Nanobody variants against a Gemmatimonadota DUF4926 domain-containing protein

The site on this target, a DUF4926 domain-containing protein from Gemmatimonadota, posed a problem of mixed chemistry. Its strands and loops placed acidic side chains among tyrosines and aliphatic residues, so a binder had to cover nonpolar surface without leaving carboxylates cut off from water or a polar partner. All structures and binding outcomes described here were computed, not measured.

Target sequence: MRYATIVEMLDYAGGHDQVVRITTTDDYQVTGIPTSVDTDPEALEVYLRPVGAEDTEIAVLLTHIKDVQIT

Starting nanobody (VHH): EVQLVESGGGLVKPGGSLRLSCAASGFTMGLHRDFWFRQAPGKEREFVSAIDSGGNTEYADSVKGRFTISRDNAKNSLYLQMNSLRAEDTAVYYCVTKEEIIHHAIVYWGQGTLVTVSS

Predicted complex (target, then binder):
């Protein structure tokens, strides 16, 4: 999946409170609701609240994402 | 358990200066990356500055040359010196630390401190 498509999908899902499944380049999967997408060169990350742990927030490097699926 | 408590916000005129502080408990600063983020009313959270475990710093383009991040490991505290403040710097400023794990980071946010830049 192309980088621009990944960013668009994460922004869309976050704006609509949709759960996404993120697949990393090493085939690890994270499922959650995006809370923000940071495209600043020094911070290139998506923030998420994971399903089952909504009281926590995690960050995933945008450059480590190979696929995003809205579920 | 983890608490990040910001202080030092207030009302300041354009061109003025403020120094923000963040005291950490339940977590040791400087083991990972520590951050300042901000959120203006009606806008998304925005990266401001970061400092890593080795003391290397990063800044958003909008604040470069005006803001300086620093950390005092002995006081378990993070600081942001803000100079030449502008109206667009008006926001709630958050102290943030990320605990790095193999595939992601766990993000801890403070409650925030309000900075208002106005004539």

Numbering is sequential along each chain and follows no antibody scheme. Residues belong to the binder unless marked as the target's.

In the starting model, CDR3 ran along a target strand, with A105 and V107 making backbone hydrogen bonds to target A59 and E57, respectively. Framework residues R45 and W109 also engaged target E57, while E58 in CDR2 lay near the like charge of target E42. Each mutant was made from, and compared with, the best design up to that point, called the working design.

1. G30->S changed a CDR1 residue with no lasting target contact, and K98->R replaced a CDR3 lysine that formed a salt bridge with target E45 and both hydrogen-bonded to and lay against target Y47. Predicted binding strength was higher than for the start, and this mutant became the working design. S30 stayed out of contact, while R98 kept the salt bridge and hydrogen bond. The pose shifted: H104 met target Y28, Y108 met target T56, W109 gained a backbone hydrogen bond to target D55, and E58 left target E42, although V107 lost some packing. Arginine's longer reach may have allowed this seating, but neither swap was tested alone.

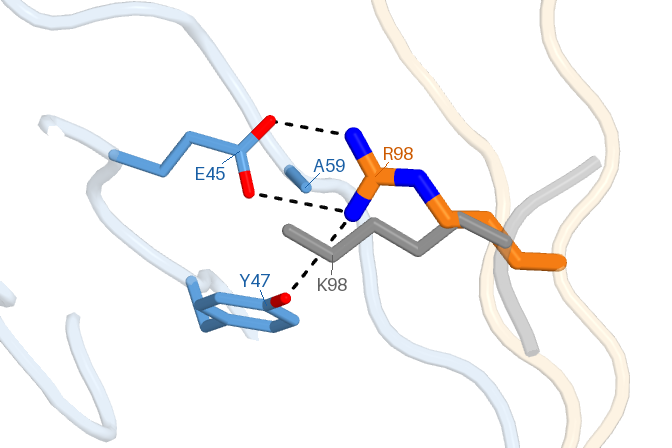
K98->R beside target E45, Y47 and A59, with the old side chain gray, the new one orange and target residues blue. Here and below, any dashes link polar atoms that lie close in one sampled model; a bond that most other predictions lack is treated as absent in the text.

2. R98->Y replaced the partner of target E45 and Y47, and Y108->R replaced the CDR3 ring resting on target T56. Put simply, the pair was predicted to make the binder stick far less tightly. No reliable pose emerged. Loss of the salt bridge was a plausible cause, though either swap could have contributed.

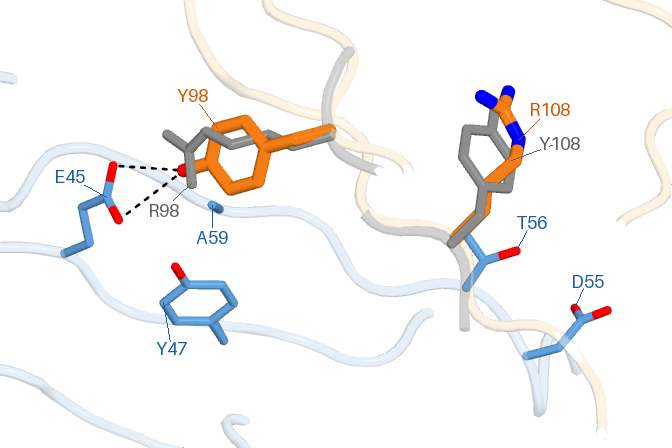
R98->Y and Y108->R with target E45, Y47, D55 and T56.

3. R98->N, on its own, put a short neutral amide in place of the arginine paired with target E45. In the calculations it appeared to compromise binding severely. The binder could not be placed with confidence, probably because asparagine lacked both the charge and the length to engage that carboxylate.

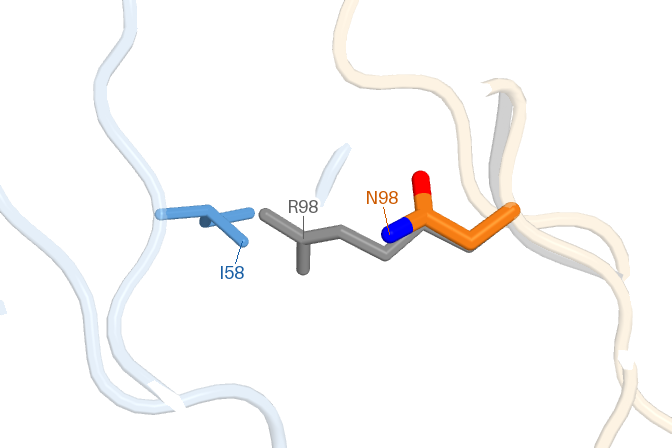
R98->N near target I58, with the old binder overlaid on the new pose.

4. V107->I enlarged a CDR3 side chain that lay against target Y47 and E57. Following the swap, the modelled complex was more stable, and I107 was carried forward. It kept the same packing partners and backbone hydrogen bond, while R98 lost its hydrogen bond to target Y47 and Y108 eased off target T56. The extra carbon may have filled the space better while preserving the beta branching that suits a strand.

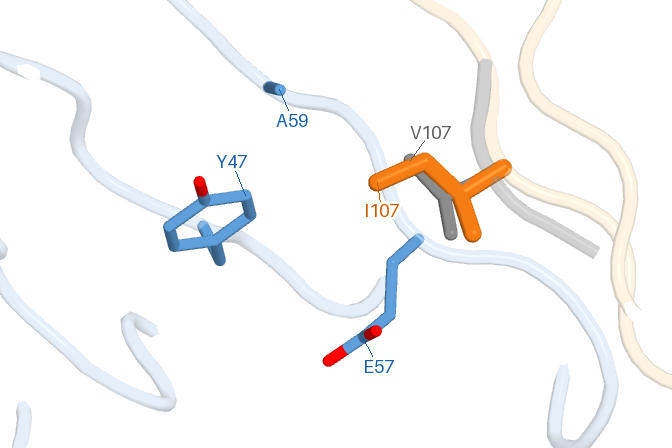
V107->I among target Y47, E57 and A59.

5. I106->R introduced a positive charge at a CDR3 position that only grazed target T56 and E57. The prediction was weakened binding relative to the working design. R106 merely brushed target E57 and formed no salt bridge, although Y108 settled back onto target T56. Giving up a strand-favoring residue without gaining an ion pair may explain the cost.

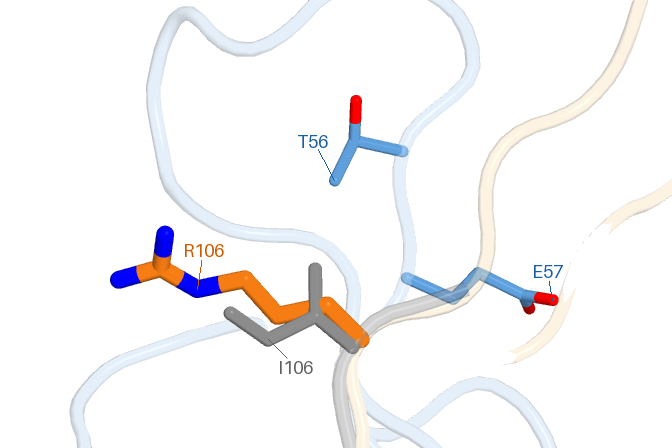
I106->R next to target T56 and E57.

6. R98->S shortened the residue bridging to target E45, and Y108->P replaced a tyrosine in light contact with target D55 and T56. Computed binding strength fell far below that of the working design. The pose was uncertain. Serine presumably forfeited the ion pair, and proline may also have distorted the neighboring backbone.

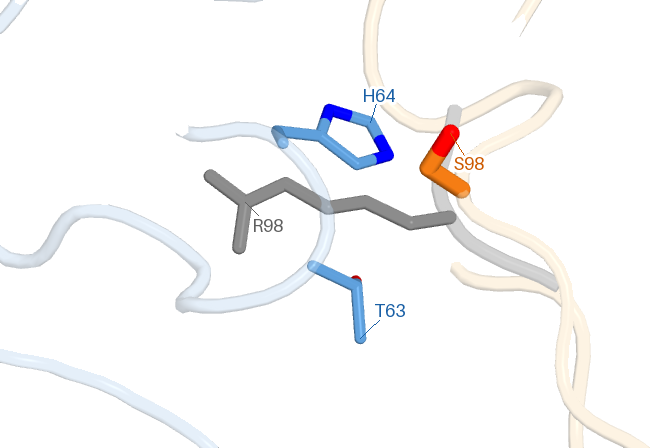
R98->S with target T63 and H64, the old binder superimposed on the new pose.

7. H103->I replaced a CDR3 histidine that hydrogen-bonded to target D26 and leaned on target Y28, while I107->A trimmed the side chain covering target Y47 and E57. In short, this binder was expected to hold on much less tightly. No dependable arrangement was found. Both swaps probably removed useful contacts, but their shares could not be separated.

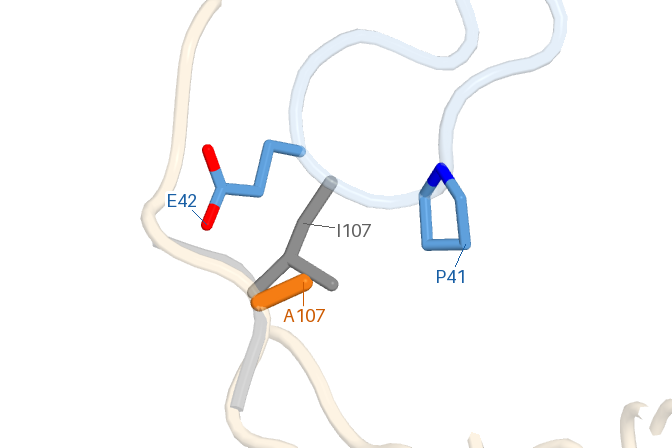
I107->A with target P41 and E42, the old binder overlaid on the new pose.

8. H104->E changed the CDR3 residue lying against target Y28 and I58, and A105->I enlarged its neighbor, whose backbone bonded to target A59. According to the modelling, the pair badly compromised binding. The complex had no trustworthy geometry. An added carboxylate near an acidic surface, crowding at position 105, or both could have been responsible.

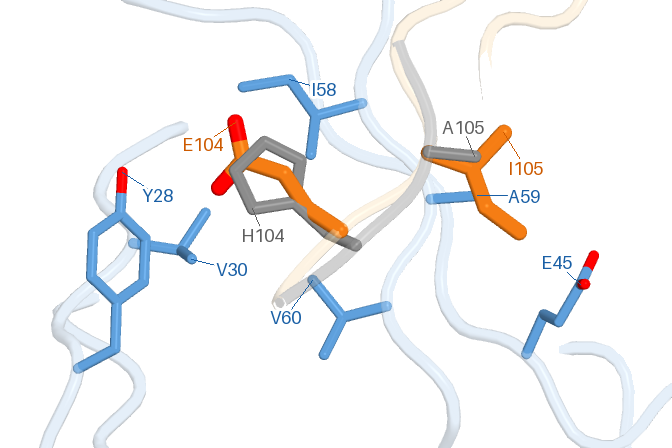
H104->E and A105->I with target Y28, V30, E45, I58 and A59.

9. H104->M and A105->N put a flexible nonpolar chain at the contact with target Y28 and I58, and an amide at the position paired with target A59. After these swaps, the predicted complex was far less stable. M104 touched target V30 and I58 but no longer target Y28, and N105 retained the backbone hydrogen bond. The lost aromatic contact or the larger residue at 105 may have mattered.

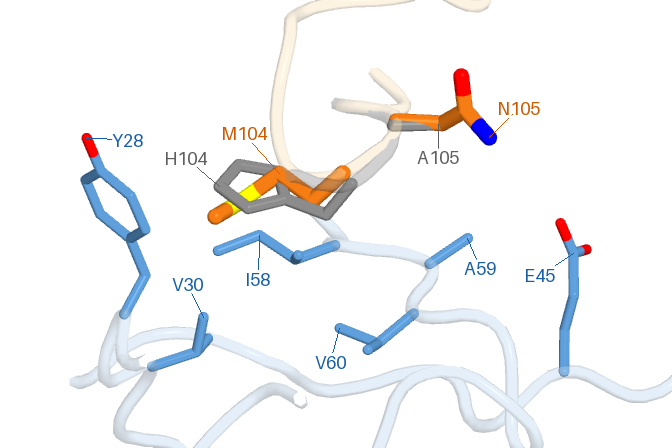
H104->M and A105->N with target Y28, V30, I58 and A59.

10. A105->W alone exchanged a methyl group for an indole-bearing side chain where the backbone bonded to target A59. The computed verdict was greatly weakened binding. No convincing pose remained, suggesting that the closely paired backbones left too little room for such bulk.

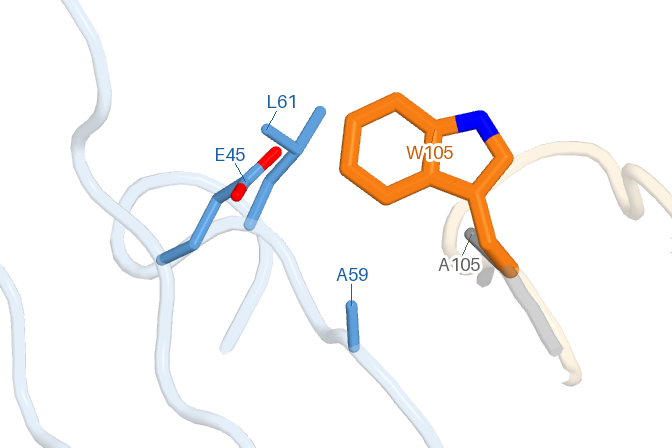
A105->W near target E45, A59 and L61.

11. I107->F placed an aromatic ring where isoleucine met target Y47 and E57. Binding strength was predicted to be lower than for the working design. F107 kept those contacts and the backbone bond and also reached target A59, while R45 formed a salt bridge with target E57 and Y108 rested on target T56. These added contacts did not explain the decline, though the ring may have fitted less comfortably than a branched chain.

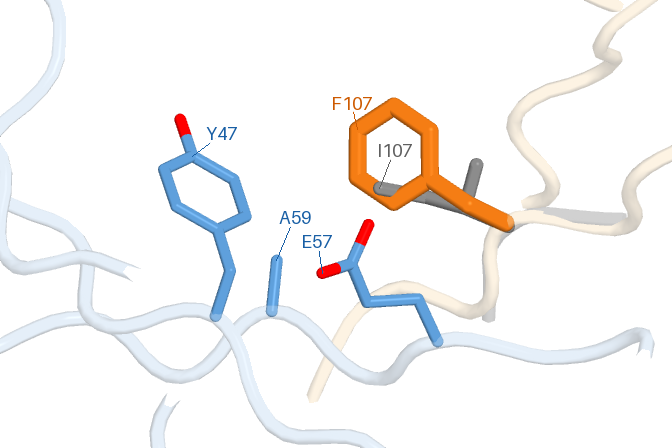
I107->F among target Y47, E57 and A59.

12. I106->L moved the branch point of the side chain skimming target T56 and E57. Put simply, the binder was expected to stick about as before, and the working design kept I106. L106 made only glancing contact with target E57 and I58, and Y108 lay on target T56. So peripheral a side chain apparently tolerated a similar aliphatic substitute.

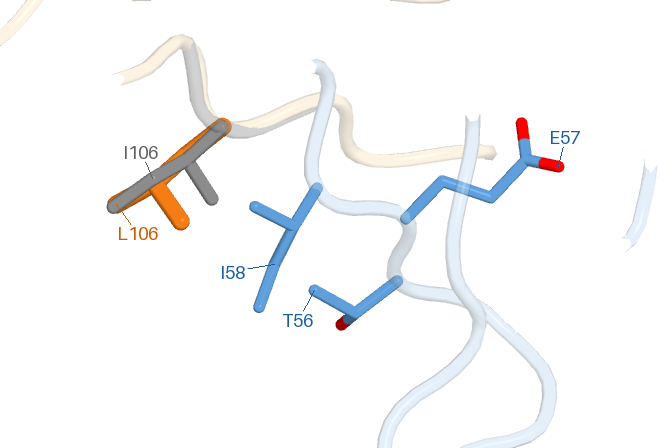
I106->L beside target T56, E57 and I58.

13. I101->L altered a CDR3 residue that had no persistent contact with the target. In the calculations the swap appeared to boost binding, and it joined the working design. L101 made no lasting contact either, so the interface offered no explanation. An effect on the loop's preferred shape was one possibility.

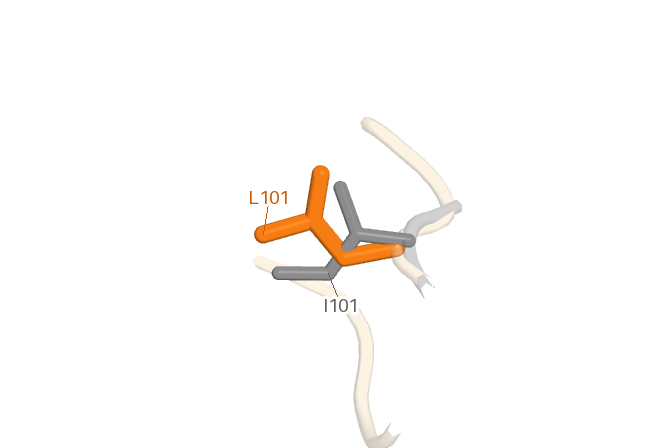
I101->L, with no target residue near enough to be drawn.

14. I107->P replaced the residue that sat against target Y47 and paired its backbone with target E57. Following the swap, the modelled complex was much less stable. The binder's placement became unreliable. Proline lacks a backbone NH and fits poorly within strands, so it probably disrupted the pairing as well as the packing.

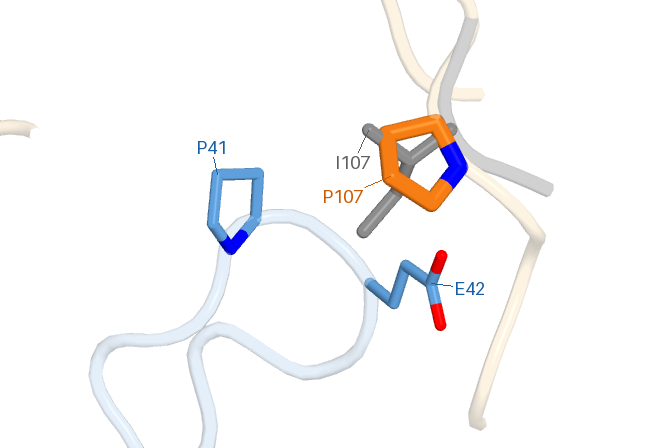
I107->P with target P41 and E42, the old binder superimposed on the new pose.

15. I106->R changed the residue grazing target T56 and E57, and Y108->N replaced the ring lying on target T56. The predicted call was weaker binding than for the working design. R106 pressed against target T56 and N108 hydrogen-bonded to it, but W109 lost its packing against target D55. Since I106->R had been unfavorable alone, it may have accounted for the drop, leaving the effect of N108 unclear.

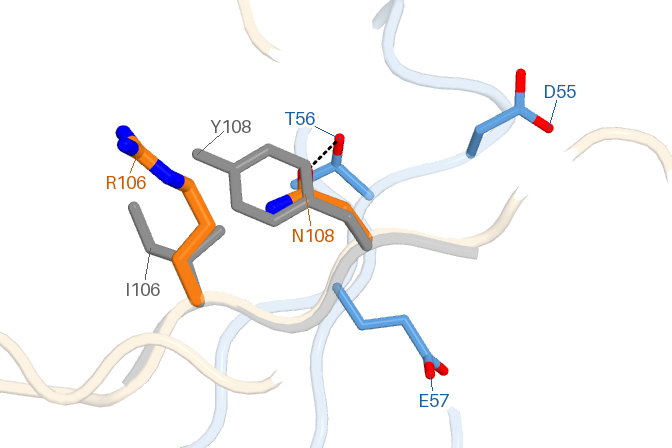
I106->R and Y108->N with target D55, T56 and E57.

16. R98->M substituted a long, uncharged side chain for the arginine bridging to target E45. Predicted binding strength was far lower than for the working design. M98 made no sustained target contact, although H103 gained packing against target D26. This suggested that length without positive charge was insufficient at position 98.

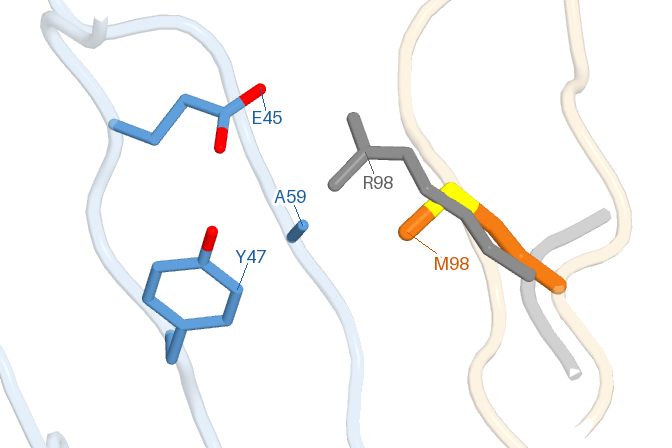
R98->M with target E45, Y47 and A59.

The best design overall was mutant 13, which carried G30->S, K98->R, I101->L and V107->I. It was predicted to bind far better than the start, and its interface was modelled with confidence.

Final sequence: EVQLVESGGGLVKPGGSLRLSCAASGFTMSLHRDFWFRQAPGKEREFVSAIDSGGNTEYADSVKGRFTISRDNAKNSLYLQMNSLRAEDTAVYYCVTREELIHHAIIYWGQGTLVTVSS

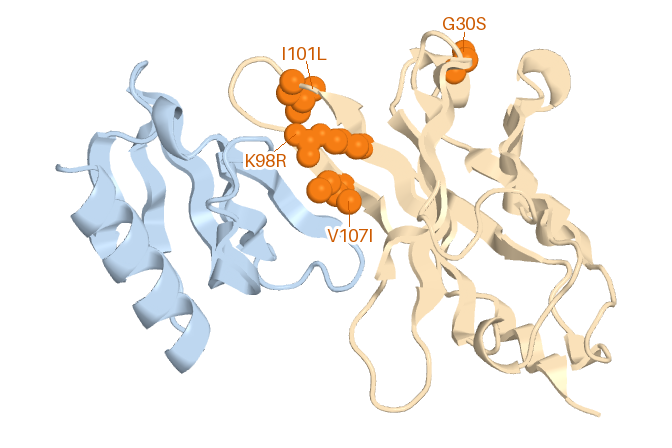
The final complex, with the target pale blue, the binder pale orange and side chains that differ from the start as orange spheres.

For this target, the predictions favored backbone pairing along its strand and adjoining loop, with A105, I107 and W109 bonded to target A59, E57 and D55, respectively. They also favored a long cation at 98 facing target E45, a small residue at 105, and a branched aliphatic chain at 107 against target Y47, where isoleucine outdid valine and phenylalanine. H103 against target D26 and Y28, H104 against target Y28 and I58, and Y108 on target T56 extended the interface, although none was swapped alone. Framework residues W109 and Q111 added hydrogen bonds to target E57 and D55. At the margins, isoleucine or leucine suited 106, and leucine was preferred at 101.

The predictions disfavored neutral residues at 98, bulk at 105, arginine at 106 and proline at 107. Despite the site's acidity, extra positive charge was not favored for its own sake: it appeared useful where it met a specific carboxylate.